Q: An aspartate on a surface helix marks this site on bacterial triosephosphate isomerase, the target for a 92-residue minibinder.

The target sequence is MRRPLLVANWKMHKDRGEARVYADALRDALTDPELGAGEIVIAPPFTALETLAAALVGSPIALGAQDVSPEAEGAHTGEVSAPMLADLGCKYCIVGHSERRGQHGETSAQVSAKAGALLKAGLRPILCVGETQAQRAAGKTAEIVAEQLQVSLPRIDPPAAGNLVVAYEPIWAIGTGVTATPEQAQEVHALLRKHLRTVFGAEAEKVRLQYGGSVGPGNIQALMSQPDIDGALIGNASLTPETFGQIIANSYLENTSP

The binder starts as MKELIKKAFELAKKDLSKEEFKKEFKKIRKEVAKEFKKMDKEDKREARKLYIYSMVSILVARGKKNDEEDLKKAKEDVDKFLKFLDEYEKKR

How do they meet?

A: That aspartate, target D28, lies against binder F25, R29 and L59. The binder's third helix also reaches a second target stretch, from P241 to N250. All structures and binding effects here are computed, and none is measured.

Q: What comes of K to N at position 49 and L to D at position 59, both in the binder's third helix?

A: Predicted binding is much weaker. Originally, K49 rests on target A249 and N250, and L59 on target A25, D28 and A29. The variant has no reliable pose, but aspartate would plausibly be unwelcome against alanines and another acid.

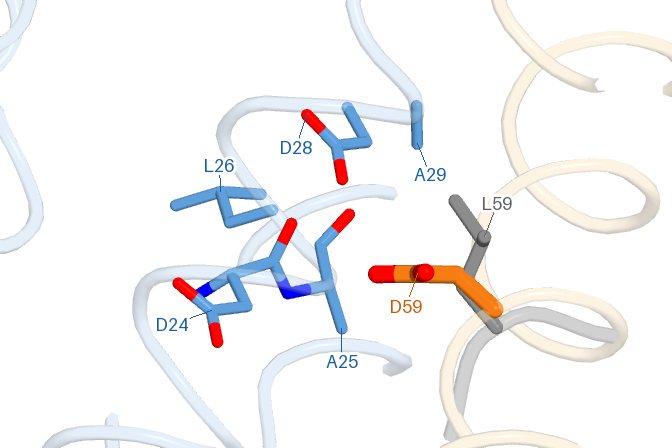
L to D at position 59, overlaid on the baseline pose near target A25, D28 and A29, with the old side chain gray, the new orange and target residues blue. Throughout, dashed lines are the polar contacts of just the one model drawn; the text follows the consensus of the predictions, so the two can differ.

Q: And V to I at position 56, with D to K at position 79 in the fourth helix?

A: Predicted binding is essentially unchanged, so the baseline stays. The larger I56 keeps valine's contacts with target A29, P241 and E242 and adds G245, while binder R48 gains a hydrogen bond to the target E34 backbone. Neither residue at 79 makes lasting contact.

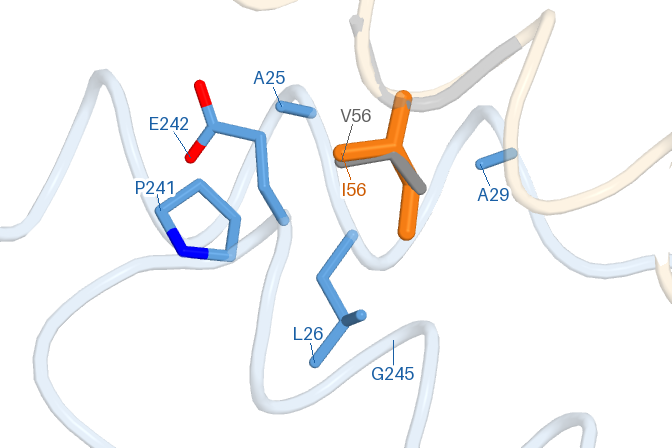
V to I at position 56, beside target A29, P241, E242 and G245.

Q: What about R to E at position 48 and K to F at position 49?

A: This variant is far less likely to bind, by the model, and its placement is uncertain. In the baseline, R48 grazes target E34, which a glutamate might repel. A rigid ring may also fit poorly where K49 lies on target A249 and N250.

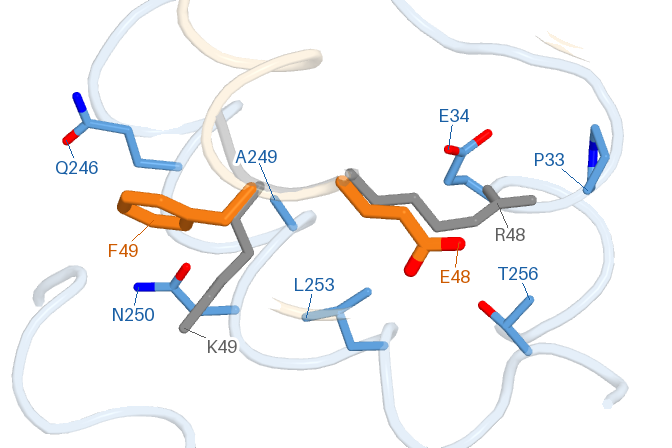
R to E at position 48 and K to F at position 49, overlaid on the baseline pose near target E34, A249 and N250.

Q: In the second helix, how do K to E at position 22 and F to L at position 36 fare?

A: The pair is predicted to improve binding and becomes the baseline. K22 sits near the similarly charged target R27, whereas E22 forms a salt bridge with it. That may outweigh the nearby target acids D24 and D28. Position 36 has no steady contact either way, though an effect on the fold remains possible.

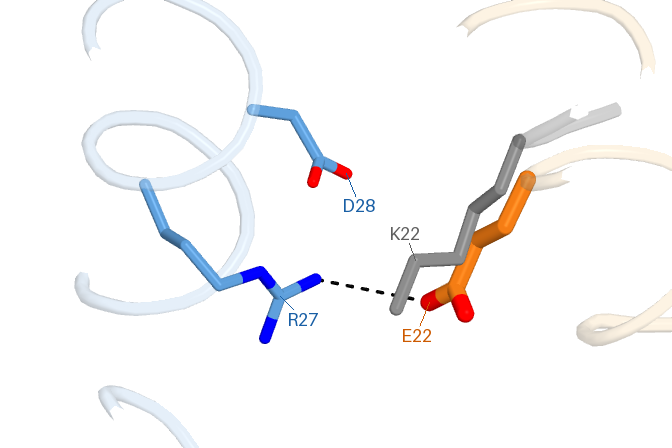
K to E at position 22, with target R27 and D28.

Q: Take K to W at position 41, at the start of the third helix, and L to I at position 59.

A: The variant scores far below the baseline in the predictions. The contacts don't explain it: I59 meets target A25, D28 and A29 just as leucine does, and neither residue at 41 holds a contact. Isoleucine branches closer to the backbone, which might suit this spot less well.

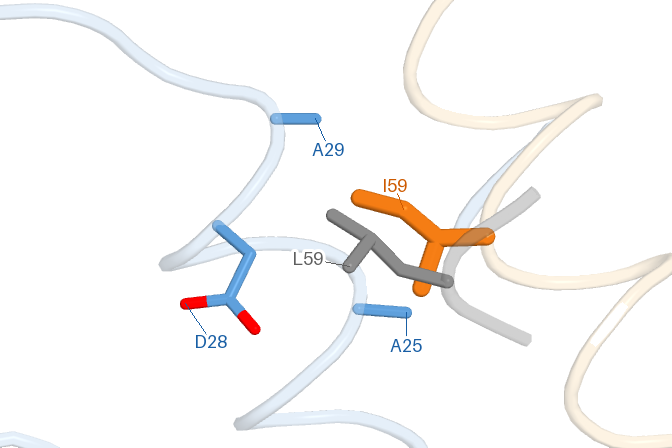
L to I at position 59, against target A25, D28 and A29.

Q: What follows from E to K at position 31, in the second helix, and S to T at position 57, in the third?

A: Predicted binding is stronger, and both carry forward. S57 only brushes target E242, while T57 packs against it, perhaps through its extra methyl group. Position 31 stays off the interface, although a positive charge could help near such an acidic site.

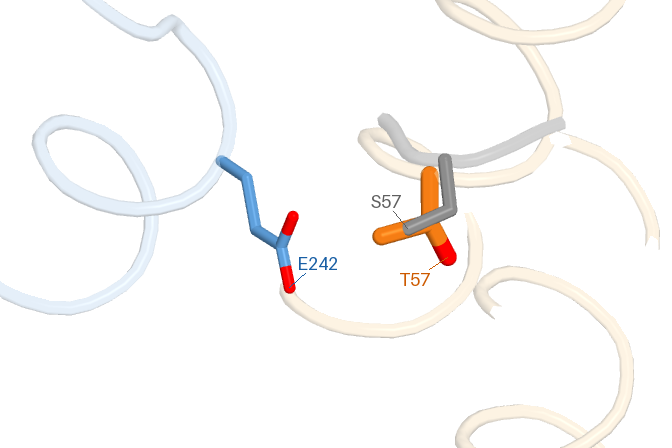
S to T at position 57, next to target E242.

Q: How about M to E at position 55 and V to K at position 60?

A: These are predicted to impair binding severely. E55 still meets target A29, but puts a charge where methionine offers a nonpolar surface. K60 keeps valine's contact with target P241 and adds a salt bridge to E242. Binder R48 also pairs with target D32, but binder F25 leaves target D28 and binder K49 leaves target A249. The new salt bridges apparently cannot repay the cost of charging a nonpolar face.

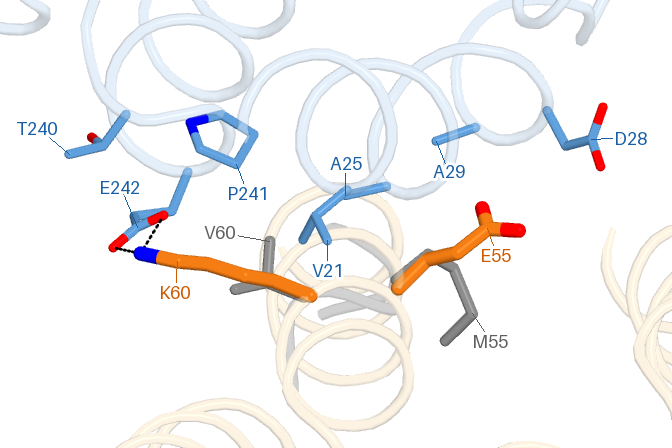
V to K at position 60 and M to E at position 55, near target A29, P241 and E242.

Q: And K to W at position 49 with Y to D at position 53?

A: By the model, the binder is much less likely to bind, and no dependable pose emerges. In the baseline, K49 touches target A249, while Y53 lies across target Q246 and A249 and hydrogen-bonds to N250. Aspartate is probably too short for that job, and tryptophan may crowd it.

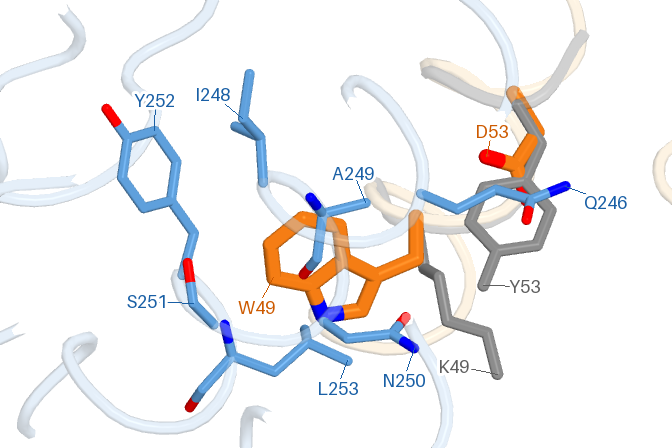
K to W at position 49 and Y to D at position 53, overlaid on the baseline pose near target Q246, A249 and N250.

Q: What happens with F to S at position 25 and R to L at position 48?

A: Predicted binding falls sharply. The small S25 loses the ring's contact with target D28. R48 hydrogen-bonds to the target E34 backbone and packs against L35, whereas leucine, with no side-chain donor, meets target Y252 instead. Binder T57 also slips off target E242, suggesting a wider loosening.

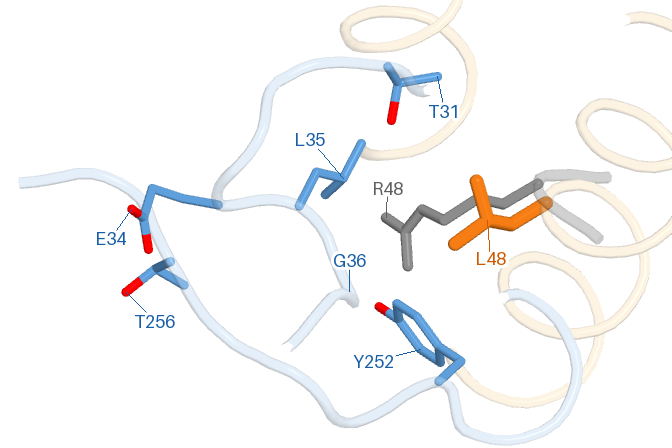
R to L at position 48, among target E34, L35 and Y252.

Q: Consider K to R at position 41 and G to V at position 63, toward opposite ends of the third helix.

A: This variant scores above the baseline in the predictions and replaces it. G63 scarcely reaches target V21, but valine packs against V21 and D24, plausibly filling a gap. R41 brushes target E254 and T256, where lysine has no steady contact. Binder R45 gains target E254, although binder T57 eases off target E242 and binder D70 comes near that acid. Neither substitution can be credited alone.

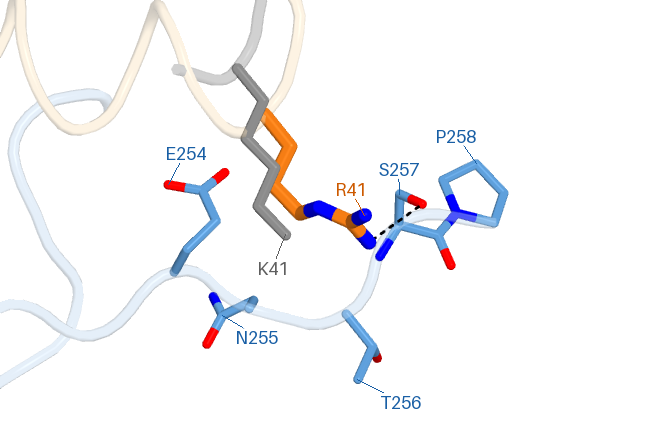
K to R at position 41, near target E254 and T256.

Q: What do Y to N at position 53 and T to K at position 57 do?

A: They make predicted binding far weaker. N53 only skims target G245 and Q246, giving up tyrosine's packing and its hydrogen bond to target N250. K57, like threonine, just grazes target E242 and forms no salt bridge. As with aspartate at 53, losing the ring is a likely cause.

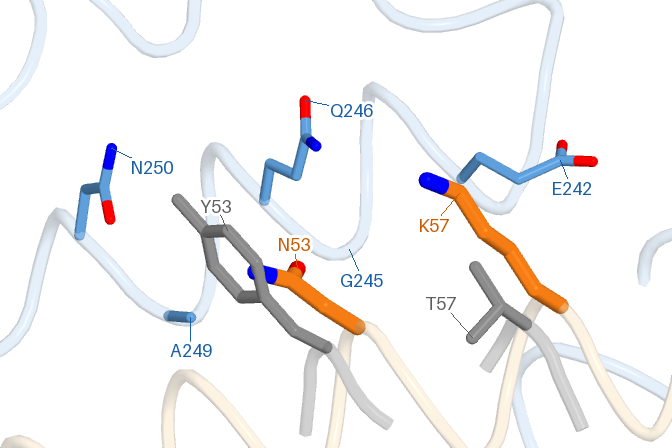
Y to N at position 53 and T to K at position 57, facing target E242, Q246, A249 and N250.

Q: And A to R at position 33 with R to W at position 45?

A: The model rates this variant far less likely to bind. R33 touches target D32 as alanine does. W45 keeps arginine's contact with target E254 and adds Y252 and L253, while binder I52 loses target L30. The contacts give no clear explanation, though the bulky ring may disturb the central packing.

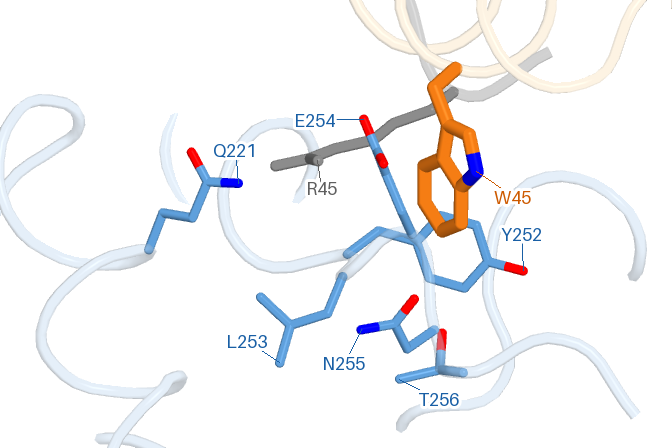
R to W at position 45, beside target Y252, L253 and E254.

Q: How does the binder take E to M at position 22 and K to N at position 49?

A: A large impairment of binding is predicted. M22 rests on target D28 but cannot keep the salt bridge to R27, and binder K18 now sits near that positive charge. N49 still touches target A249, while binder F25 loses target D28. The missing salt bridge may matter, but every variant replacing K49 also does poorly.

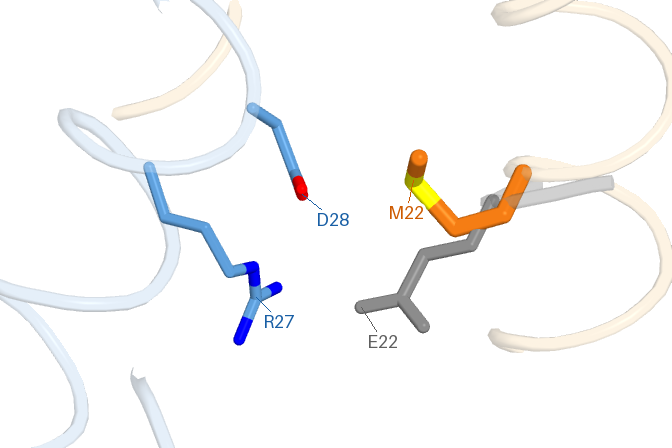
E to M at position 22, with target R27 and D28.

Q: What of R to S at position 41 and L to W at position 59?

A: The variant scores far below the baseline for predicted binding. S41 still brushes target E254 but no longer T256. W59 keeps target A25 and D28 and loses A29, while binder F25 comes off D28. Tryptophan seems too large to settle where leucine does.

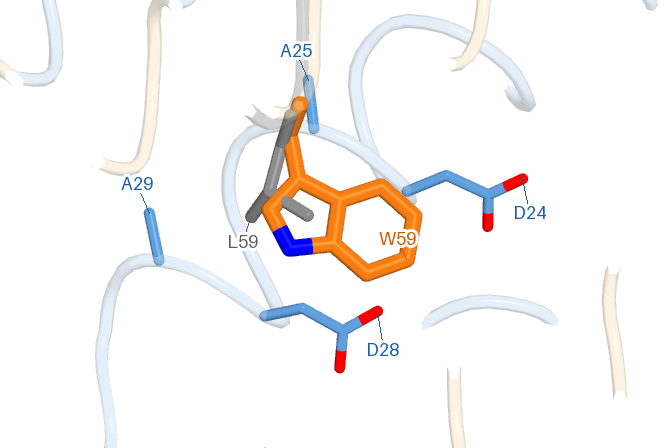
L to W at position 59, near target A25, D28 and A29.

Q: Which design comes out best?

A: The one carrying E22, K31, L36, R41, T57 and V63. It is far more likely to bind than the start, by the model, and its predicted interface is confident.

Its sequence is MKELIKKAFELAKKDLSKEEFEKEFKKIRKKVAKELKKMDREDKREARKLYIYSMVTILVARVKKNDEEDLKKAKEDVDKFLKFLDEYEKKR

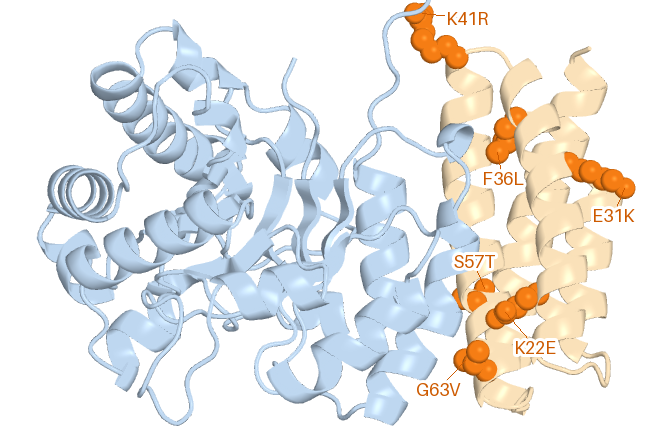
The whole final complex, with the target pale blue, the binder pale orange and side chains that differ from the start as orange spheres.

Q: What does this target want from a binder?

A: The predictions favor a nonpolar face on the third helix: binder I52, M55, V56, L59, V60 and V63, covering target V21, A25, A29, L30, P241 and A249. Isoleucine appears tolerated at 56, whereas no replacement at 59 fares well. Binder Y53 supplies a ring and a hydrogen bond to target N250, and binder F25 covers target D28.

Around the rim, the predictions favor an acid at binder 22 facing target R27, with binder K18 and R29 pairing with target D24 and D32. They also favor threonine at 57 and long, basic side chains at 41, 45, 48 and 49. They disfavor charges at 55, 59 and 60, small residues at 25 and 53, and tryptophan at 41, 45, 49 and 59. Since the substitutions come in pairs, each single-position preference remains an inference.